Interviewer: The target is an Ig-like domain-containing protein from Allokutzneria: MVSMCTAQYRVDGLGARIVLLPARCVPGEHVLAASGYTATLTAEGVLCVACSACTTSDVDGRWLLATTGEASRAEFSATAYPNTTSTR

The starting minibinder is: GNSDGRKVVMRVRFYARDKRGRLYRAIIFVERSKRGYFIPNTILIDEKGNRRIIYYHTEKALKSRREIRRALRRVIRQVRRIVRQ

The two are predicted to dock like this:
């Protein structure tokens, strides 16, 4: 299962653009910072956030985020990408 | 921290090969701020010049040369794994 949505960003107090990463894998079973992840932006502008634990369990828990601009760094956000049924 | 103090202070360049022998050039960026050092990303450049960016979440500043070297070794290993996938 693959989820596609628009990448979200914040600007810190000094104007630096930070791309936000989902805190959990697509199924919601794993906290990515704890379970293992990669976050790779392709030349086509898609940021792929893969969950290592989902991969080990043969579950495709990847997020595909369509980027809309440059960011030099990333940060996890629990709220930027609501789950399929949750909210905020 | 304030980002005005954040500056790239080091670029670590190395090559990696995938399973088919294709060559990638990697550039790891190390930044310094008031809180210490961070490694925010790596750029990978393939043989055609297409670039990918690997982002890291950096919760904790690196404070010493030893910590920086350990972090760089971990990042190099992760990049090599990504390239060989």
């Amino acid at each position: 299962m693959v989820s596609m949505c628009t990448a979200q960003y914040r600007v810190d107090g000094l104007g630096a653009r930070i791309v936000l990463l989902p805190a959990r894998c697509v199924p919601g079973e794993h906290v990515l910072a704890a379970s293992g992840y990669t976050a790779t932006l392709t030349a086509e502008g898609v940021l792929c956030v893969a969950c290592s634990a989902c991969t080990t369990s043969d579950v495709d828990g990847r997020w595909l985020l369509a980027t809309t601009g440059e960011a030099s760094r990333a940060e996890f956000s629990a709220t930027a990408y609501p789950n399929t049924t949750s909210t905020r | 921290g304030n980002s005005d103090g954040r500056k790239v202070v080091m670029r670590v360049r190395f090559y990696a090969r995938d399973k088919r022998g294709r060559l990638y050039r990697a550039i790891i960026f190390v930044e310094r701020s008031k809180r210490g050092y961070f490694i925010p990303n790596t750029i990978l450049i393939d043989e055609k010049g297409n670039r990918r960016i690997i982002y890291y979440h950096t919760e904790k500043a690196l404070k010493s040369r030893r910590e920086i070297r350990r972090a760089l070794r971990r990042v190099i290993r992760q990049v090599r794994r990504i390239v060989r996938q």

Every structure and every effect on binding here is a computer prediction, not a measurement.

In the binder's fifth strand, Ile53 packs against target Leu41 and shares a backbone hydrogen bond with it. How does p.Ile53Gly alter the interaction?

Designer: The predicted interaction is diminished. Gly53 only grazes Leu41, and the binder shifts so that its Ile54 takes over both contacts, while its Arg51 loses a backbone bond to target Ala43. The isoleucine side chain probably helps hold the paired strands in register.

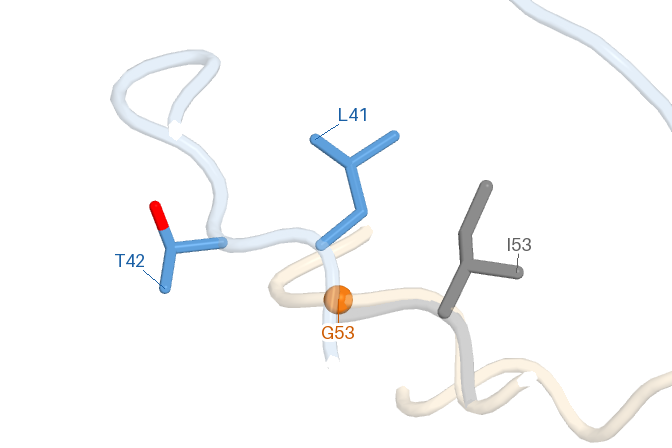
The p.Ile53Gly site beside target Leu41 and Thr42, with the old side chain gray, the new residue orange and target residues blue. Each close-up shows one of several predicted models, with close polar atoms joined by dashes; the text goes by what most predictions agree on, which may be fewer bonds.

Interviewer: Binder Arg51 makes that backbone bond to target Ala43. Would the p.Arg51Tyr variant be preferred over the incumbent, still the starting design?

Designer: No, the incumbent is predicted to bind better. Tyr51 loses the bond and just brushes target Thr42 and Ala43. An aromatic ring may fit poorly at this end of the strand.

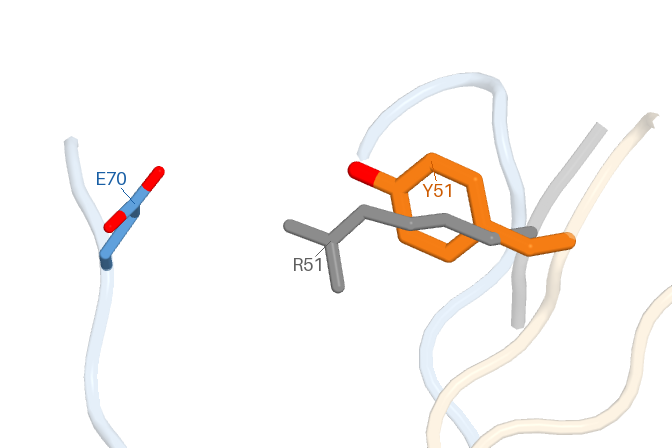
The p.Arg51Tyr substitution, shown with target Glu70.

Interviewer: Binder Asn41, in the fourth strand, hydrogen-bonds to the backbone of target Ser72. Does p.Asn41Trp make a weaker binder?

Designer: Yes, far weaker in the prediction. No reliable bound arrangement emerges, so there are no new contacts to read. Tryptophan may be too bulky for a spot that suits a small amide.

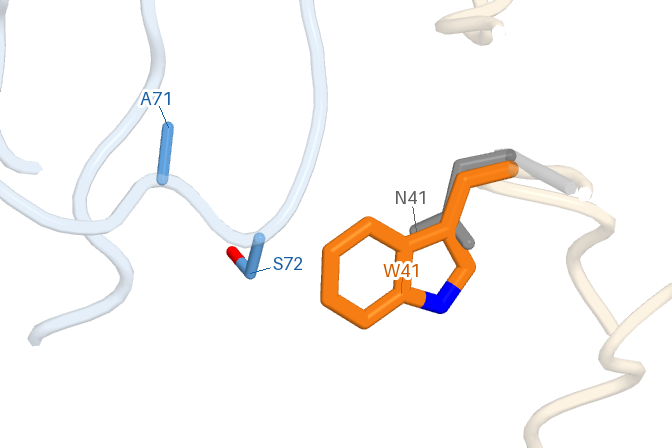
The p.Asn41Trp substitution, with target Ala71 and Ser72.

Interviewer: Binder Arg52 rests against target Thr40. If p.Arg52Gln were made, would binding suffer?

Designer: No, it is expected to hold steady. Gln52 rests on Thr40 too, suggesting that the positive charge is dispensable. The incumbent stays.

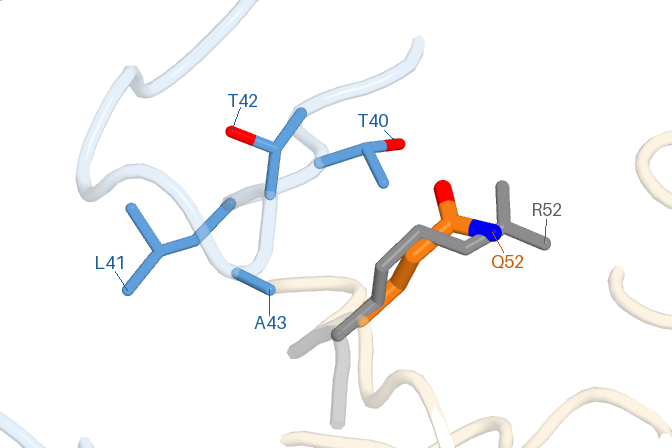
The p.Arg52Gln substitution, with target Thr40, Leu41, Thr42 and Ala43.

Interviewer: Rate p.Gly5Asp, p.Arg52Thr and p.Lys60Arg together: helps, hurts, or neutral? Of the old residues, only Arg52 has a steady contact, with target Thr40; the others sit in loops.

Designer: The combination is predicted to help, and becomes the incumbent. Asp5 grazes target Leu14, Thr52 grazes target Leu41 and Thr42, and Arg60 makes no lasting contact. Binder Ile54 and Ile82 now pack on target Thr40. A shorter, strand-favoring threonine might make room for them, but no substitution can be credited alone.

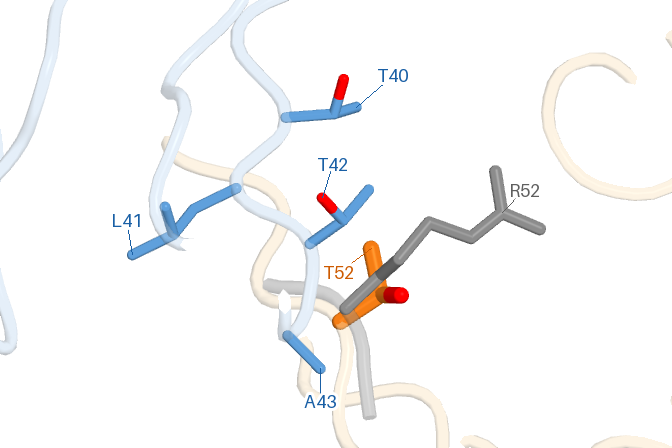
The p.Arg52Thr substitution, with target Thr40, Leu41, Thr42 and Ala43.

Interviewer: In this incumbent, binder Ile53 still packs and pairs with target Leu41. How does p.Ile53Gly alter the interaction here?

Designer: It is greatly diminished in the model. The binder slips, its Ile54 moving from target Thr40 to Leu41, and its Tyr55 loses both packing on target Val19 and a backbone bond to target Ala39. Removing one side chain seems to unsettle the whole strand.

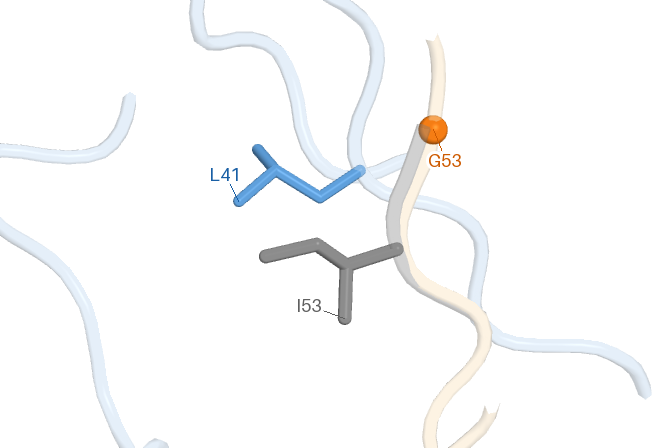
The p.Ile53Gly site and target Leu41, with the old binder laid onto the new pose.

Interviewer: Binder His57, in a loop, packs on target Glu75 and Phe76, bonds to the Phe76 backbone, and uses its own backbone to bond to target Tyr37. Would p.His57Arg be preferred?

Designer: No, the incumbent is predicted to bind far better. Arg57 keeps only the Tyr37 bond. A compact ring apparently fits here in a way a long, flexible chain cannot, even with acidic Glu75 nearby.

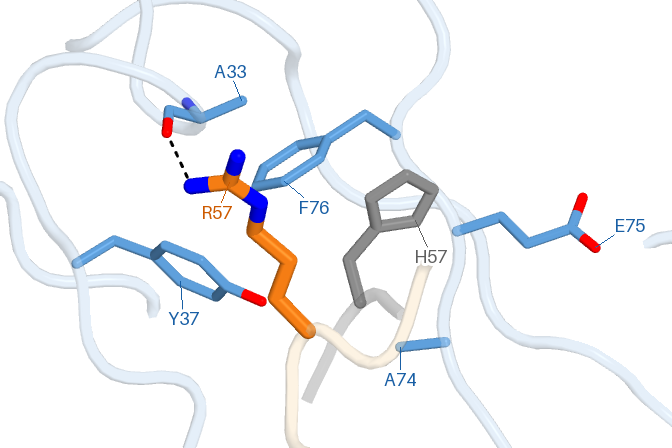
The p.His57Arg substitution, with target Ala33, Tyr37, Ala74, Glu75 and Phe76.

Interviewer: Binder Tyr55 packs against target Val19, Leu41, Leu47 and Ala71 through Ala74, and hydrogen-bonds to the backbones of Ala39 and Ala71. Does p.Tyr55Leu weaken binding?

Designer: Not weaker, just about equivalent by prediction, so the incumbent stays. Leu55 keeps the Ala39 bond and packs on Ser72, Arg73 and Ala74. Binder Ser3 gains a bond to target Gly13, while binder Ile54 and Ile82 leave target Thr40. A smaller hydrophobic residue may suffice, despite the lost contacts.

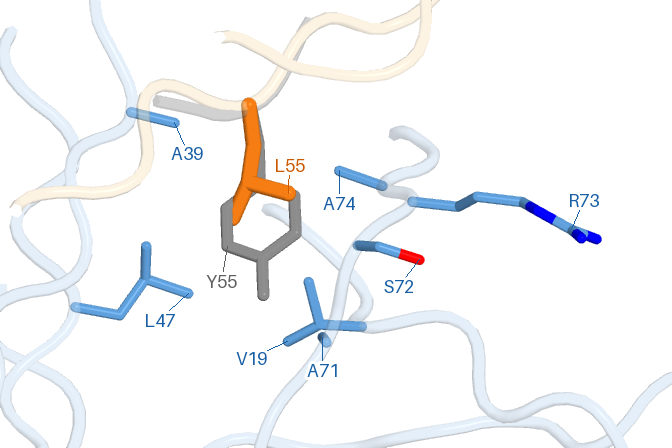
The p.Tyr55Leu substitution, with target Val19, Ala39, Leu47 and Ala71 through Ala74.

Interviewer: Binder Arg51 now only skims target Leu41, Thr42 and Ala43. Would binding suffer with p.Arg51Trp?

Designer: Yes, predicted binding suffers. Yet Trp51 packs on all three and makes the Ala43 backbone bond, although binder Ile82 loses target Thr40. The local contacts don't explain the result, but both aromatics tried here fare worse than arginine.

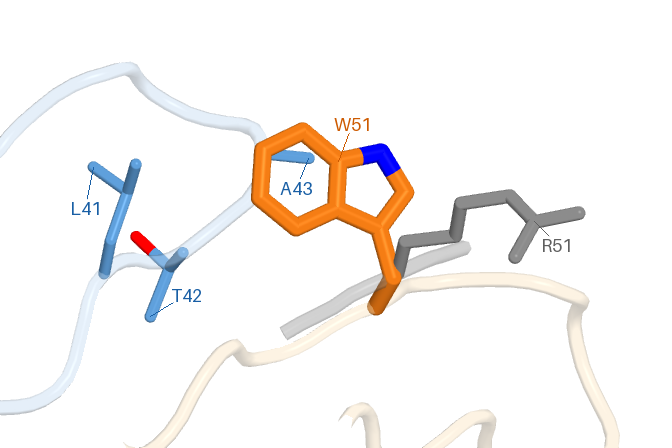
The p.Arg51Trp substitution, with target Leu41, Thr42 and Ala43.

Interviewer: Binder Thr52 lightly touches target Leu41 and Thr42. Does p.Thr52Leu help, hurt, or neither?

Designer: It is predicted to hurt badly. Leu52 packs on target Thr40, and binder Ile54 and Ile82 lose that contact. Arginine and glutamine also rest on Thr40, so the drop may partly reflect giving up the arrangement seen with threonine.

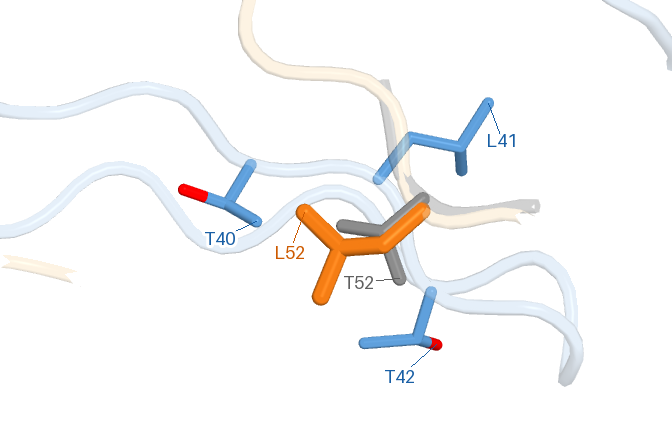
The p.Thr52Leu substitution, with target Thr40, Leu41 and Thr42.

Interviewer: Gln78, on the binder's helix, brushes target Tyr37 and Thr38. What does p.Gln78Asp do to the interaction?

Designer: The computed interaction is diminished. Asp78 has no steady contact. It is shorter and less suited to a helix, and either could matter.

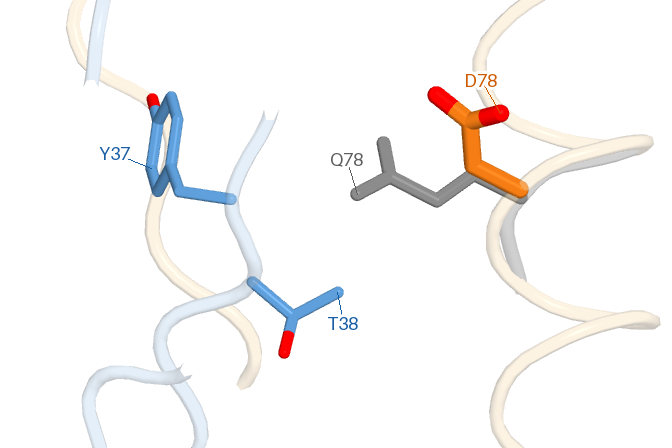
The p.Gln78Asp substitution, with target Tyr37 and Thr38.

Interviewer: Binder Asp5 grazes target Leu14, binder Glu31 grazes target Arg73, and binder Tyr55 has its broad contacts from target Val19 to Ala74. Would a variant with p.Asp5Asn, p.Glu31Gln and p.Tyr55Asp be preferred?

Designer: No, the prediction strongly favors the incumbent, and the variant finds no dependable placement. Putting a charge into the largely hydrophobic site around binder position 55 is a plausible cause, but the substitutions can't be separated.

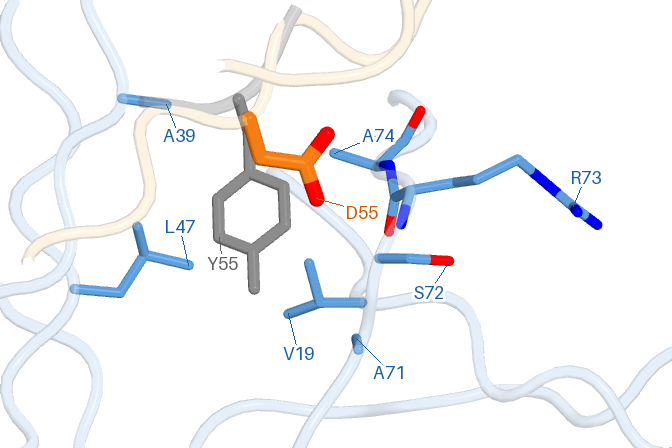
The p.Tyr55Asp substitution laid onto the earlier pose, with target Val19, Ala39, Leu47 and Ala71 through Ala74.

Interviewer: Binder Asn50, in the fifth strand, has no steady target contact. Does p.Asn50Arg make a weaker binder?

Designer: Not weaker; stronger, in fact, according to the model, and it becomes the incumbent. Arg50 only just reaches target Ala43, too little to explain the gain. Arginine may simply suit a strand better than asparagine.

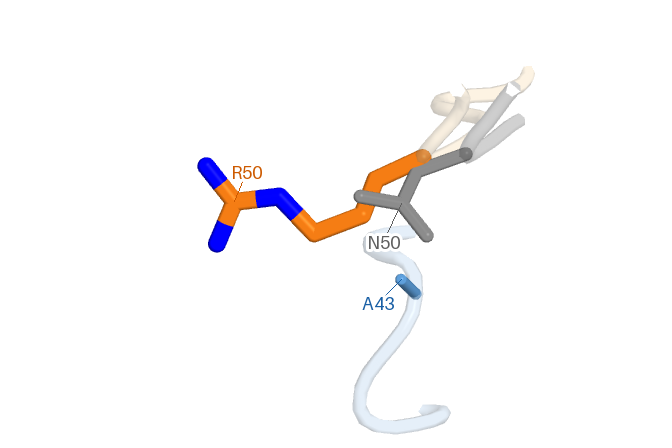
The p.Asn50Arg substitution, with target Ala43.

Interviewer: With Arg50 in place, binder Ile53 keeps its packing and backbone bond with target Leu41. Would binding suffer with p.Ile53Gly?

Designer: Yes, severely, in the prediction. Binder Ile54 again slides onto Leu41, and binder Arg51 loses its bond to target Ala43. Arg50 evidently cannot replace the missing hydrophobic anchor.

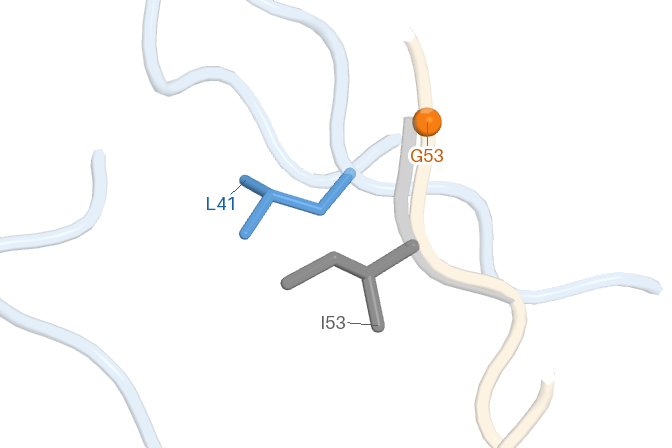
The p.Ile53Gly site, with target Leu41.

Interviewer: Rate p.Ser3Pro, p.Asp5Ser and p.Glu59Pro together, all in binder loops. Ser3 packs on target Gly13 and bonds to its backbone, Asp5 packs on target Leu14, and Glu59 skims target Ala33.

Designer: Neutral, as modelled, so the incumbent stays. Neither proline holds a contact, and Ser5 only grazes Leu14. These peripheral contacts probably contribute little.

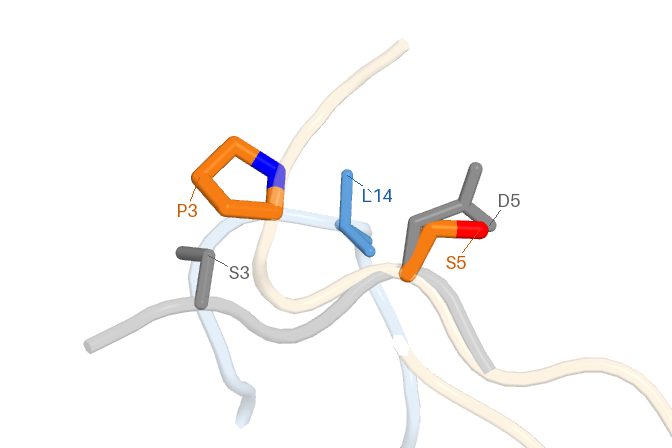
The p.Ser3Pro and p.Asp5Ser substitutions and target Leu14, with the old binder laid onto the new pose.

Interviewer: Binder Thr58 sits in a loop without steady target contact. How does p.Thr58Gln alter the interaction?

Designer: The predicted interaction is enhanced, and this becomes the incumbent. Gln58 makes no lasting contact either, but its neighbor His57 regains the bond to the backbone of target Phe76, while binder Tyr55 loses target Leu47. The benefit may be indirect, through the loop's shape.

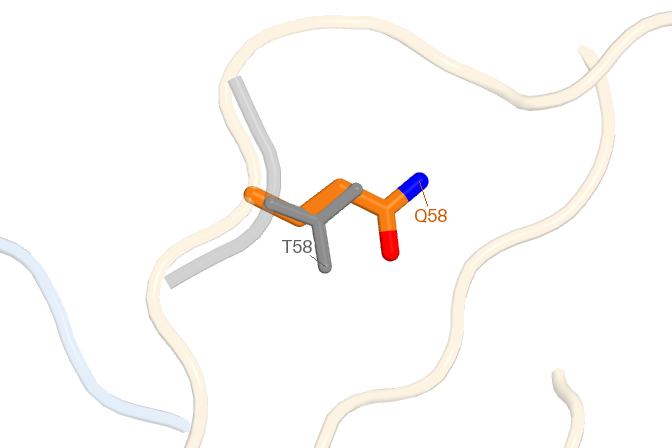
The p.Thr58Gln substitution, with no target residue close enough to be drawn.

Interviewer: Binder Asn41 still bonds to the backbone of target Ser72. Would p.Asn41Ser be preferred?

Designer: No, the incumbent is expected to bind better. Ser41 hardly reaches Ser72, and the bond is lost. The shorter side chain likely makes it harder to form.

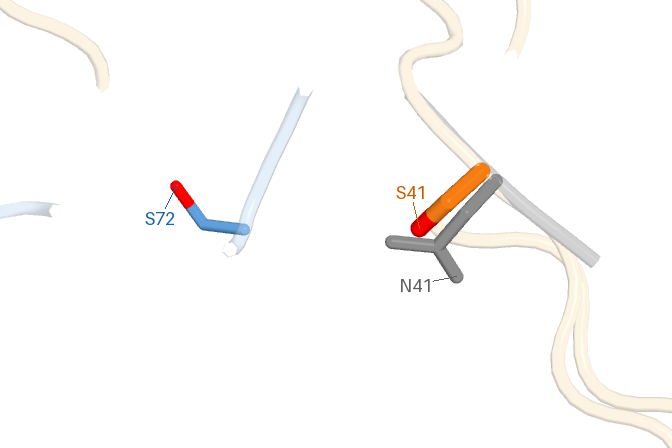
The p.Asn41Ser substitution, with target Ser72.

Interviewer: Do p.Asn41Ser, p.Ile53Gly and p.Tyr56His together weaken binding? Asn41 bonds to target Ser72, Ile53 packs and pairs with target Leu41, and loop residue Tyr56 brushes target Tyr37 and Ala74.

Designer: Yes, the variant is predicted to be weaker. Here Ser41 does bond to Ser72, Gly53 keeps the backbone bond but not the packing, and His56 grazes Tyr37. Binder Asp4 and Asp5 gain hydrogen bonds, though Asp5 nears the like-charged target Asp12. Binder Arg51, Ile54 and Tyr55 lose target Ala43, Thr40 and Leu41, respectively. Retaining the Ser72 and Leu41 bonds seems insufficient, though no one substitution can be blamed.

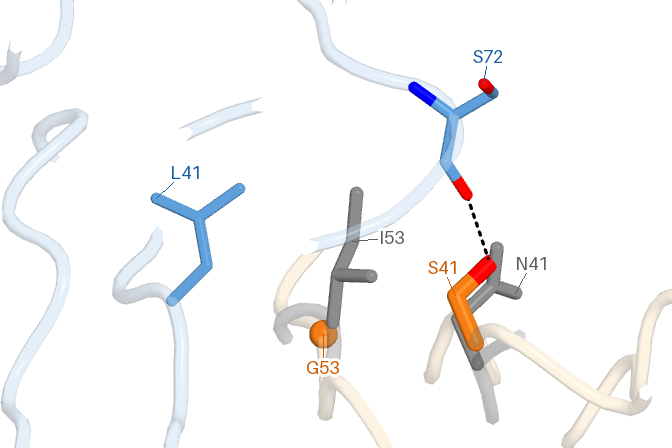
The p.Ile53Gly and p.Asn41Ser substitutions, with target Leu41 and Ser72.

Interviewer: If p.Ile53Gly alone were made in this incumbent, where Ile53 holds the same contacts with target Leu41, would binding suffer?

Designer: Yes, predicted binding suffers greatly. Gly53 scarcely touches Leu41, binder Ile54 takes its place, and binder Tyr55 trades target Val19 for Thr40. The isoleucine again appears to set the register.

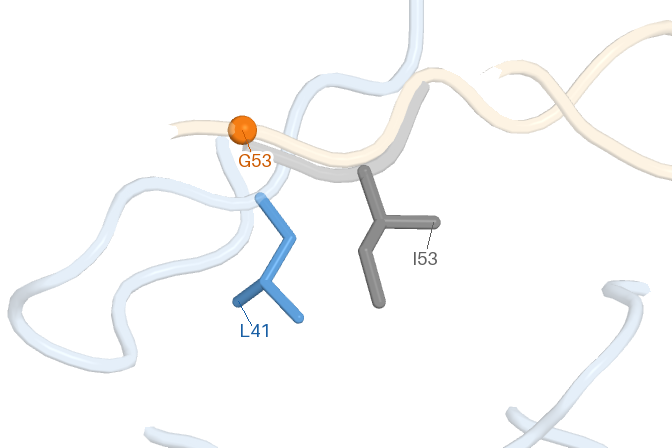
The p.Ile53Gly site and target Leu41, with the old binder laid onto the new pose.

Interviewer: Which design is best overall?

Designer: The one carrying p.Gly5Asp, p.Asn50Arg, p.Arg52Thr, p.Thr58Gln and p.Lys60Arg, confidently modelled and predicted to bind far better than the start: GNSDDRKVVMRVRFYARDKRGRLYRAIIFVERSKRGYFIPNTILIDEKGRRTIIYYHQERALKSRREIRRALRRVIRQVRRIVRQ

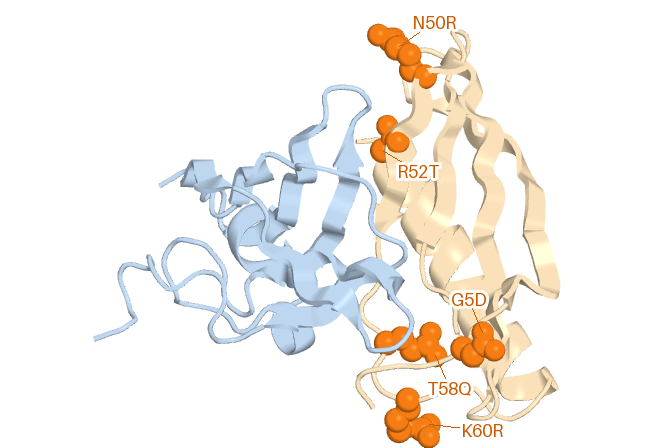
The final complex, with the target pale blue, the binder pale orange and side chains that differ from the start as orange spheres.

Interviewer: What does this target want from a binder?

Designer: The predictions favor a strand whose backbone pairs with target Ala39, Leu41 and Ala43 through binder positions 55, 53 and 51. Position 53 wants isoleucine against target Leu41, and 55 a hydrophobic side chain, tyrosine or leucine. Histidine suits 57, against target Glu75 and Phe76, and asparagine suits 41, reaching target Ser72. Threonine at 52 goes with binder Ile54 and Ile82 packing on target Thr40, and Gln78 bonds to the backbone of target Tyr37. Binder Arg50 and Gln58 are favored despite little or no direct contact, while the N-terminal loop appears tolerant.

The predictions disfavor glycine at binder position 53, aromatics at 51, leucine at 52, tryptophan or serine at 41, arginine at 57, and aspartate at 78 and probably 55.